# Designing a minibinder against a SPOR domain-containing protein

The target was a SPOR domain-containing protein from Bacteroidota.

Target sequence: MAKIAVKTYKEAVEATPDVKNCFQAGLSGLGTNSTKVNAVNTRLFNGSVNIDLCTATKYANENRWDYSFGYNDKAYFIEVHPANTSEVDVVIKKLQWLKNWLSSQAPELNKIKAQTPYYWIQSGKGAILPGSNQARKVAQAGIKPMPSLRLS

Starting binder sequence: SDGPYREFMRRHRDRLVRFLRRLRRRFEREFGPISDEEWREFVRNFLEKIRDLDRDEESRRILANPRLLNLFFELYIPFVLEAFLIEKRARQ

Structure prediction before any mutation:
């Protein structure tokens, strides 16, 4: 069985035609949302990509995901989105778009994704009530909103 | 306003007061001191959220169920406080 060399985060971005020109240092690709992601060792951040902006022309009418960043050469994918009840279905559709895009258009990023690669970071004041229908939807989809992300 | 949340407060006020006091101390250990002004603002916003939840039928059923009410205290309230502090301090 042939072994495929694992790319760094930057190499995986550059190997992905849809985002190859959108690599940014550190968390700069997240813009003002960079404050919602932190880590114990900030030197391990490998760069970032604004997926939504960078794929907007090719996928204009699709439920594009927001961001990716590298940490310790693993790929993470975060959506910054309000967490009120009406937005749960929107985020789930965005996650489905991301998984399809990774498998079909970004295989090198898909290969280096972290063990838990997908995160919803809420914006605003919304919250999902435990035991609600929307809480069941997020649990089934494997994507719960959180106030921020801290990597160890 | 006094809206329909009076039944929730009648049943659970003492538990809520005790829980919020413990929650404040826990969060101060993790996020640093919470000023009295920040705390009053959070409590005001949280009580408004309870009023909104009481107007919604699904939310009323959840809060009336003792097991789900425990999750409301253990998971929901801490989540809302954390989100409040992150947003409040990002604007400062």
């Amino acid at each position: 069985m042939a072994k495929i060399a694992v790319k760094t985060y930057k190499e995986a971005v550059e190997a992905t035609p849809d985002v190859k020109n959108c690599f940014q240092a550190g968390l700069s690709g997240l813009g003002t949302n960079s404050t919602k992601v932190n880590a114990v060792n900030t030197r391990l951040f490998n760069g970032s990509v604004n997926i939504d902006l960078c794929t907007a022309t090719k996928y204009a009418n699709e439920n594009r995901w927001d961001y990716s960043f590298g940490y310790n050469d693993k790929a993470y994918f975060i959506e910054v989105h309000p967490a009120n009840t009406s937005e749960v279905d929107v985020v789930i559709k965005k996650l489905q778009w991301l998984k399809n895009w990774l498998s079909s258009q970004a295989p090198e990023l898909n290969k280096i994704k972290a063990q838990t690669p997908y995160y919803w970071i809420q914006s605003g004041k919304g919250a999902i009530l435990p035991g609600s229908n929307q809480a069941r939807k997020v649990a089934q989809a494997g994507i719960k909103p959180m106030p921020s992300l801290r990597l160890s | 306003s006094d809206g329909p949340y009076r039944e929730f407060m009648r049943r659970h006020r003492d538990r809520l007061v005790r829980f919020l006091r413990r929650l404040r101390r826990r969060f101060e250990r993790e996020f640093g001191p919470i000023s009295d002004e920040e705390w009053r603002e959070f409590v005001r916003n949280f009580l408004e959220k309870i009023r909104d939840l009481d107007r919604d039928e699904e939310s009323r059923r959840i809060l009336a169920n003792p097991r789900l009410l425990n999750l409301f205290f253990e998971l929901y309230i801490p989540f809302v406080l954390e989100a409040f502090l992150i947003e409040k301090r990002a604007r400062q």

All structures and outcomes below were predicted by computation, and none was tested experimentally.

## 1. Positions 1, 40 and 83

Introducing serine 1 to asparagine, arginine 40 to alanine and alanine 83 to tryptophan gave a large decline in predicted binding from the starting binder, which remained the reference. Of the original residues, only Ala83 had steadily touched the target, at Pro147. The variant could not be placed reliably.

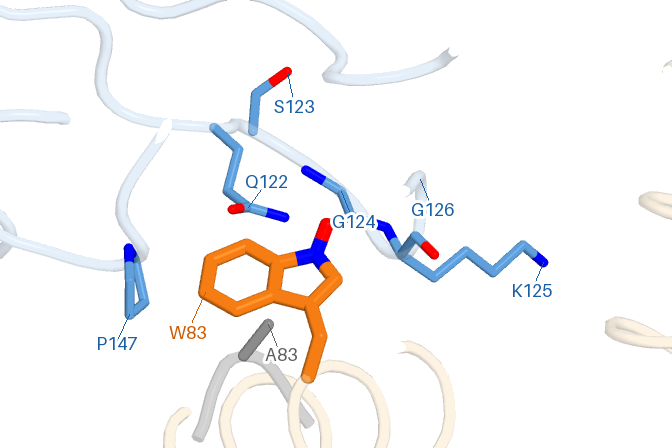
Alanine 83 to tryptophan, with the old side chain gray, the new one orange, and target residues Gln122 to Gly126 and Pro147 blue. In every panel, a dashed line is a polar contact in that particular model; the description keeps to bonds found in a majority of the models.

## 2. Position 83

After alanine 83 to tryptophan alone, predicted affinity was far lower, again without a dependable binding arrangement. This substitution was therefore sufficient for a large loss, perhaps because the starting interface could not accommodate the bulky ring.

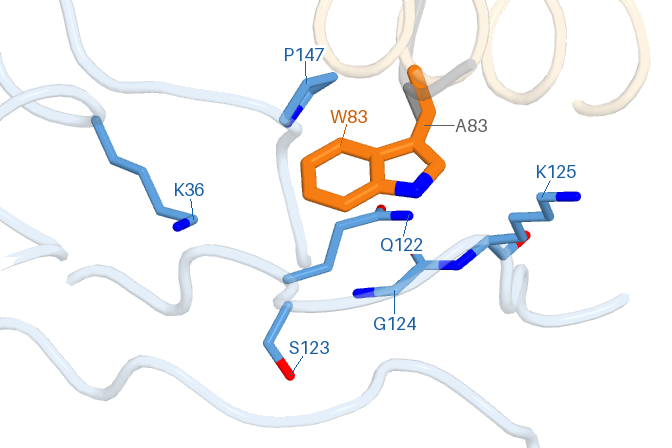
Alanine 83 to tryptophan, with target Lys36, Gln122 to Lys125 and Pro147.

## 3. Positions 3 and 75

Taken together, glycine 3 to alanine and leucine 75 to glutamate gave a variant expected to bind more tightly than the reference. Position 3, in helix 1, made no lasting target contact, and position 75, in helix 4, only grazed target Pro130 before and after. The contacts did not explain the gain. Both substitutions were carried forward.

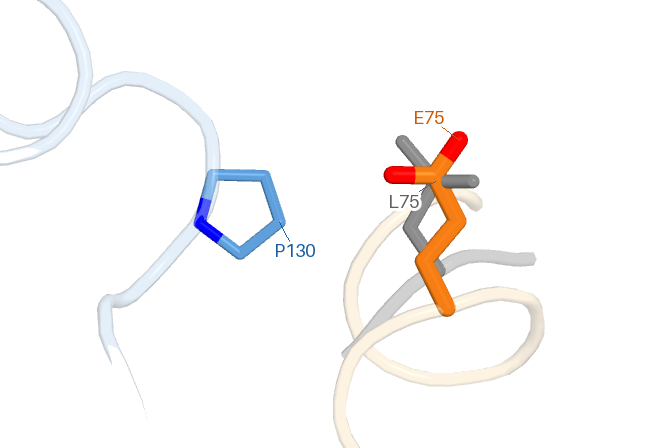
Leucine 75 to glutamate, with target Pro130.

## 4. Position 62

With isoleucine 62 to threonine, the binder's modelled hold on the target loosened sharply. From helix 3, Ile62 had rested against target Leu129, Gly131 and Ser132, whereas threonine reached only Leu129. Binder Glu58 also lost its packing against target Ser132. The smaller, polar side chain probably covered this loop less well.

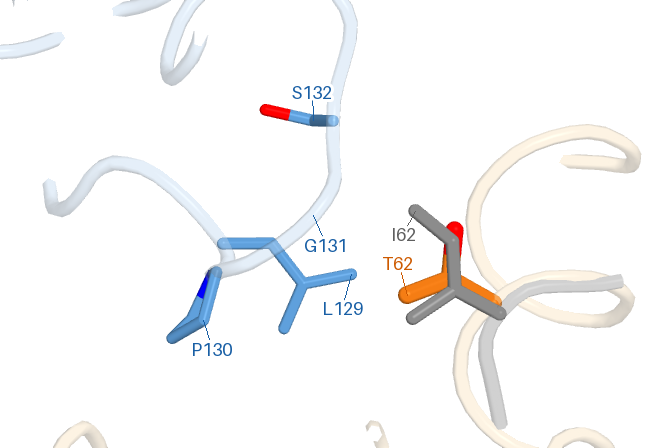
Isoleucine 62 to threonine, with target Leu129 to Ser132.

## 5. Positions 45, 54 and 83

Versus the reference, the variant combining asparagine 45 to aspartate, aspartate 54 to leucine and alanine 83 to tryptophan was predicted to be the stronger binder, and it became the new reference. In helix 2, Asp45 turned a glancing contact with target Lys125 into a salt bridge, while position 54 stayed out of steady contact. Where alanine had scarcely reached the target, Trp83 lay against Gln122 to Lys125 and Pro147, hydrogen bonding to the backbone of Gln122 and Gly124.

The same tryptophan had been costly in variant 2, so its effect apparently depended on the surrounding sequence. The salt bridge may have helped seat it, but no variant isolated that effect.

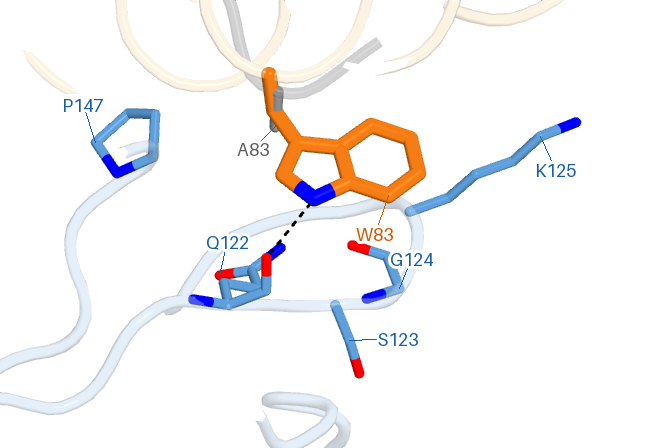
Alanine 83 to tryptophan, with target Gln122 to Lys125 and Pro147.

## 6. Positions 62, 80 and 83

Introducing isoleucine 62 to leucine, valine 80 to tyrosine and tryptophan 83 to tyrosine brought a steep decline in computed binding. Leu62 kept isoleucine's partners, Tyr80 met target Lys125, and binder Leu53 gained target Leu129. However, Tyr83 lost target Gln122 and Pro147, and binder Glu58 let go of target Ser132 and Asn133. These losses plausibly outweighed the gains, though no single substitution could be blamed.

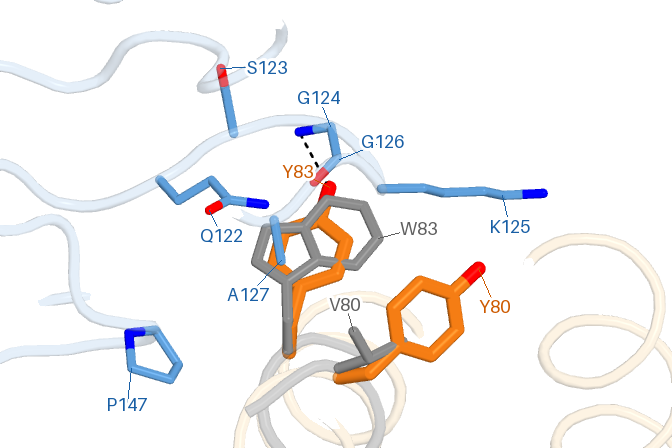
Tryptophan 83 to tyrosine and valine 80 to tyrosine, with target Gln122 to Ala127 and Pro147.

## 7. Position 79

After phenylalanine 79 to glycine, predicted affinity was much lower. The ring had spanned two target segments, touching Gln122 and Ala127 in one and Pro145 to Pro147 in the other. Glycine merely brushed Pro147, and binder Trp83 lost its hydrogen bond to target Gln122. Removing the ring probably hollowed out the interface.

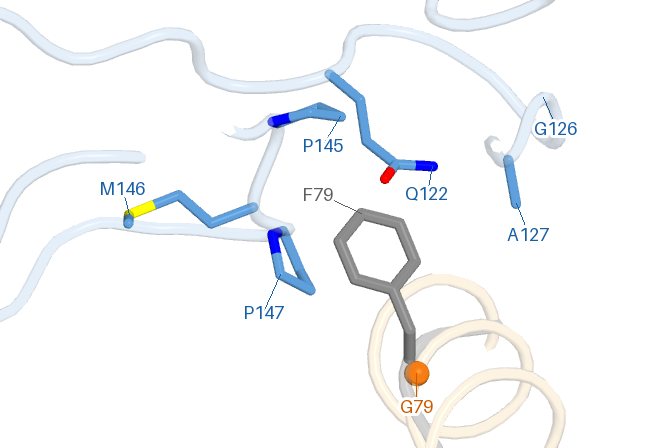
Phenylalanine 79 to glycine, with target Gln122, Ala127 and Pro145 to Pro147.

## 8. Positions 71 and 79

Taken as a pair, leucine 71 to arginine and phenylalanine 79 to leucine gave a variant expected to bind less tightly than the reference. Arg71 preserved the contact with target Pro130, but Leu79 kept only Pro147 of the ring's target partners. Hydrophobicity without the ring's reach seemed insufficient, although arginine may also have contributed.

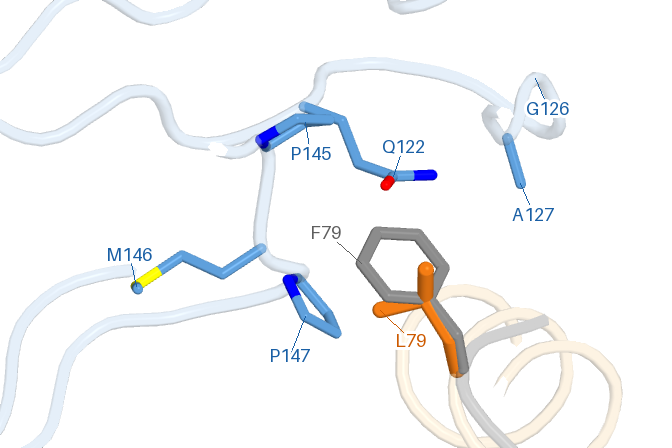
Phenylalanine 79 to leucine, with target Gln122, Ala127 and Pro145 to Pro147.

## 9. Positions 58, 79 and 86

With glutamate 58 to methionine, phenylalanine 79 to valine and isoleucine 86 to threonine, the predicted hold loosened greatly. Besides Phe79's broad contact, the reference had used Glu58 against target Ser132 and Asn133, and Ile86 against target Pro147. No trustworthy complex emerged to show which contacts were lost.

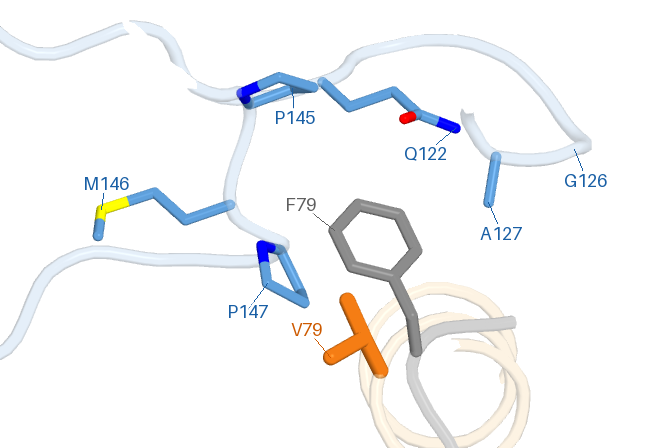
Phenylalanine 79 to valine, overlaid on the earlier design's pose, with target Gln122, Ala127 and Pro145 to Pro147.

## 10. Position 49

Versus the reference, the lysine 49 to leucine variant was predicted to be much the stronger binder. Lysine, in helix 2, had only skimmed target Gly126, whereas leucine settled against it. Glycine leaves its backbone accessible, and a nonpolar side chain probably covered it better than a flexible, charged one. This variant became the reference.

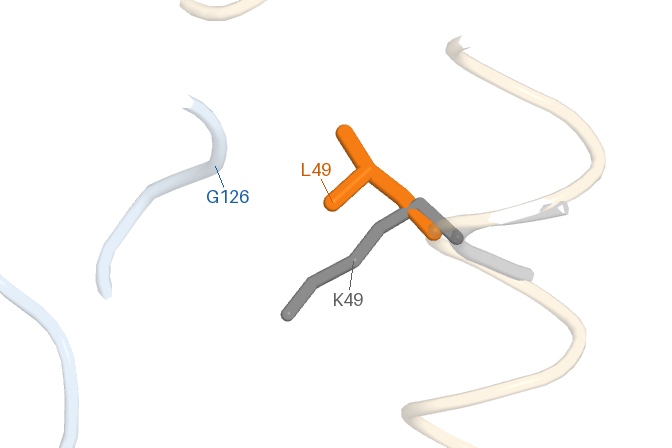
Lysine 49 to leucine, with target Gly126.

## 11. Positions 79 and 86

Introducing phenylalanine 79 to valine and isoleucine 86 to glycine produced a large fall in predicted binding and left the binder's position uncertain. Both original side chains had leaned on target Pro147, with Ile86 also reaching target Ser148. Shrinking them together presumably removed much of helix 4's support there.

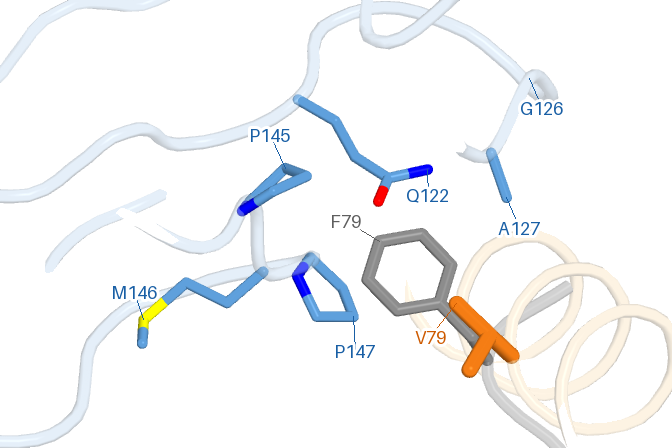
Phenylalanine 79 to valine, with target Gln122, Ala127 and Pro145 to Pro147.

## 12. Position 79

After phenylalanine 79 to threonine, computed affinity was far lower. Only a faint touch on target Ala127 survived from the ring's contacts. Like glycine, threonine appeared too small to span the two target segments.

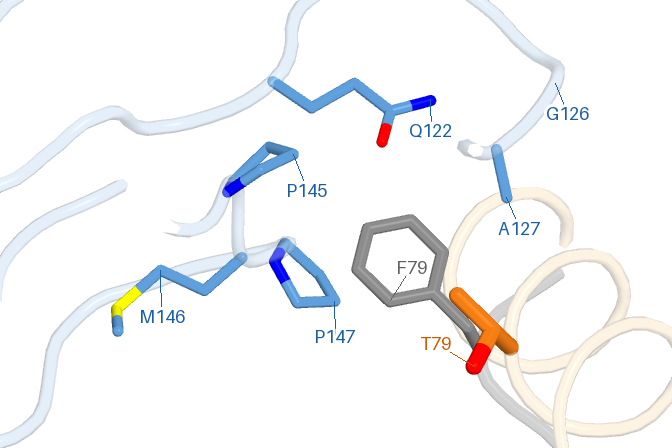
Phenylalanine 79 to threonine, with target Gln122, Ala127 and Pro145 to Pro147.

## 13. Positions 58, 79 and 83

Taken together, glutamate 58 to valine, phenylalanine 79 to leucine and tryptophan 83 to asparagine gave a variant expected to bind far less tightly than the reference. The substitutions removed both rings beside target Pro147 and the glutamate that had bonded to target Asn133. No reliable complex was obtained, and their effects could not be separated.

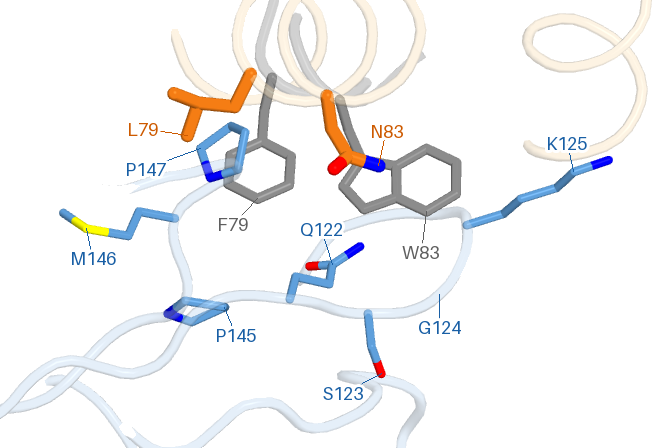
Tryptophan 83 to asparagine and phenylalanine 79 to leucine, overlaid on the earlier design's pose, with target Gln122 to Lys125 and Pro145 to Pro147.

## 14. Positions 58 and 68

With glutamate 58 to alanine and leucine 68 to isoleucine, the modelled hold loosened greatly. Ala58 lost both the contact with target Ser132 and the hydrogen bond to the Asn133 backbone. Position 68 shifted from target Gly131 to Pro130, and binder Leu63 gained target Leu129. Losing the polar anchor was a plausible cause, but it was not tested alone.

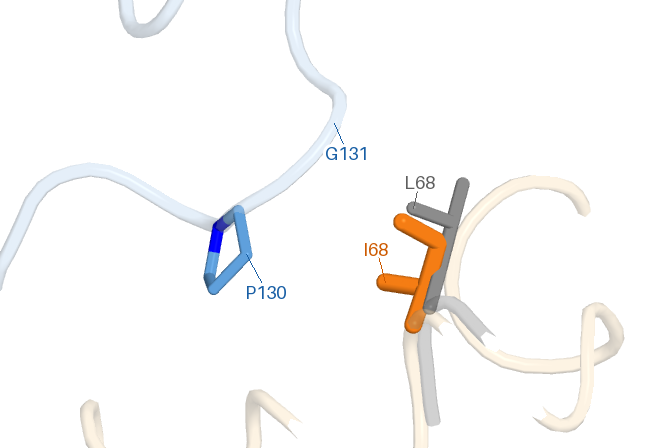
Leucine 68 to isoleucine, with target Pro130 and Gly131.

## 15. Positions 49, 54 and 75

Versus the reference, the variant with leucine 49 to lysine, leucine 54 to asparagine and glutamate 75 to leucine was predicted to be much the weaker binder. Binder positions 49 and 80 no longer pressed against target Gly126, nor Glu58 against target Ser132. Contacts at positions 54 and 75 were unchanged. The result agreed with variant 10, although lysine need not have caused the whole loss.

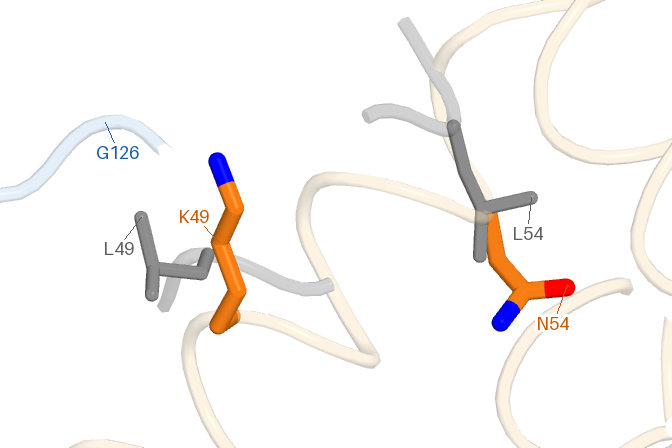
Leucine 49 to lysine and leucine 54 to asparagine, with target Gly126.

## 16. Positions 60, 76 and 83

Introducing arginine 60 to tyrosine, tyrosine 76 to tryptophan and tryptophan 83 to serine caused a large decline in predicted binding. Position 60 remained out of steady contact. Trp76 gained a hydrogen bond to the backbone of target Ala127 but lost Ile128, while Ser83 only grazed the target. Elsewhere, binder Asp45, Leu49 and Leu53 gained packing as Leu68 and Val80 lost it. Removing Trp83 may have mattered most, but its share was uncertain.

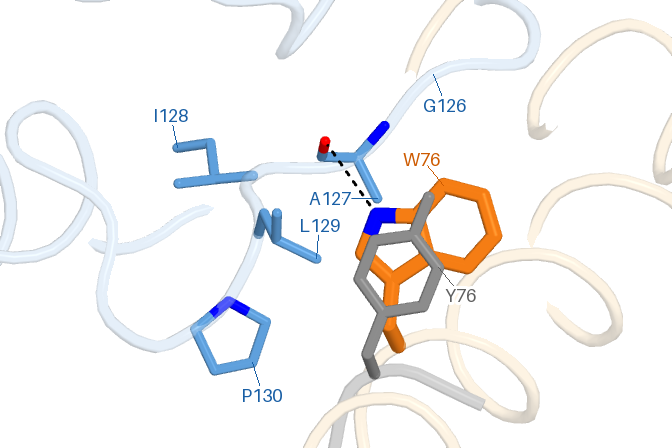
Tyrosine 76 to tryptophan, with target Gly126 to Pro130.

## The final design and its lessons

The best design was variant 10, predicted to bind far better than the start. It carried Ala3, Asp45, Leu49, Leu54, Glu75 and Trp83.

Final binder sequence: SDAPYREFMRRHRDRLVRFLRRLRRRFEREFGPISDEEWREFVRDFLELIRDLLRDEESRRILANPRLLNLFFEEYIPFVLEWFLIEKRARQ

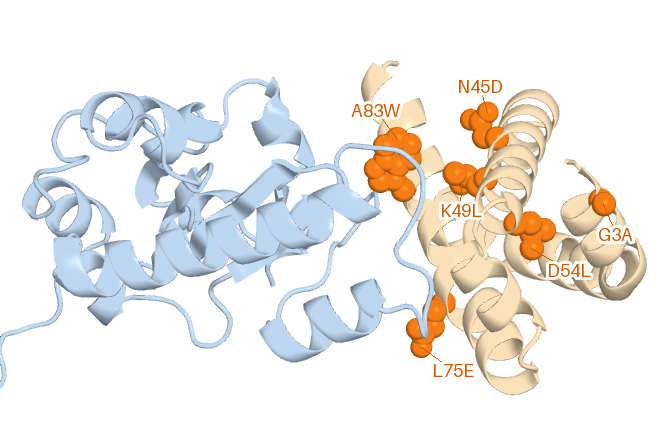
The final complex, with the target pale blue, the binder pale orange and side chains differing from the start as orange spheres.

The predictions favored large aromatic side chains on binder helix 4: Phe79 between target Gln122, Ala127 and Pro145 to Pro147, and Trp83 along target Gln122 to Lys125, the latter only in company with other substitutions. They also favored nonpolar Leu49 against target Gly126 and Ile62 against target Leu129, Gly131 and Ser132.

Acidic Asp45 and Glu58 supplied polar links to target Lys125 and the Asn133 backbone, though neither was tested alone. Binder Tyr76, Phe72, Leu71 and Leu68 covered target Ala127 to Gly131, Ile86 met target Pro147 and Ser148, and Glu87 paired with target Lys36.

The predictions argued against smaller side chains at binder position 79, threonine at 62 and lysine at 49. Less directly, from combined substitutions, they also argued against replacing Glu58, Ile86 or an established Trp83.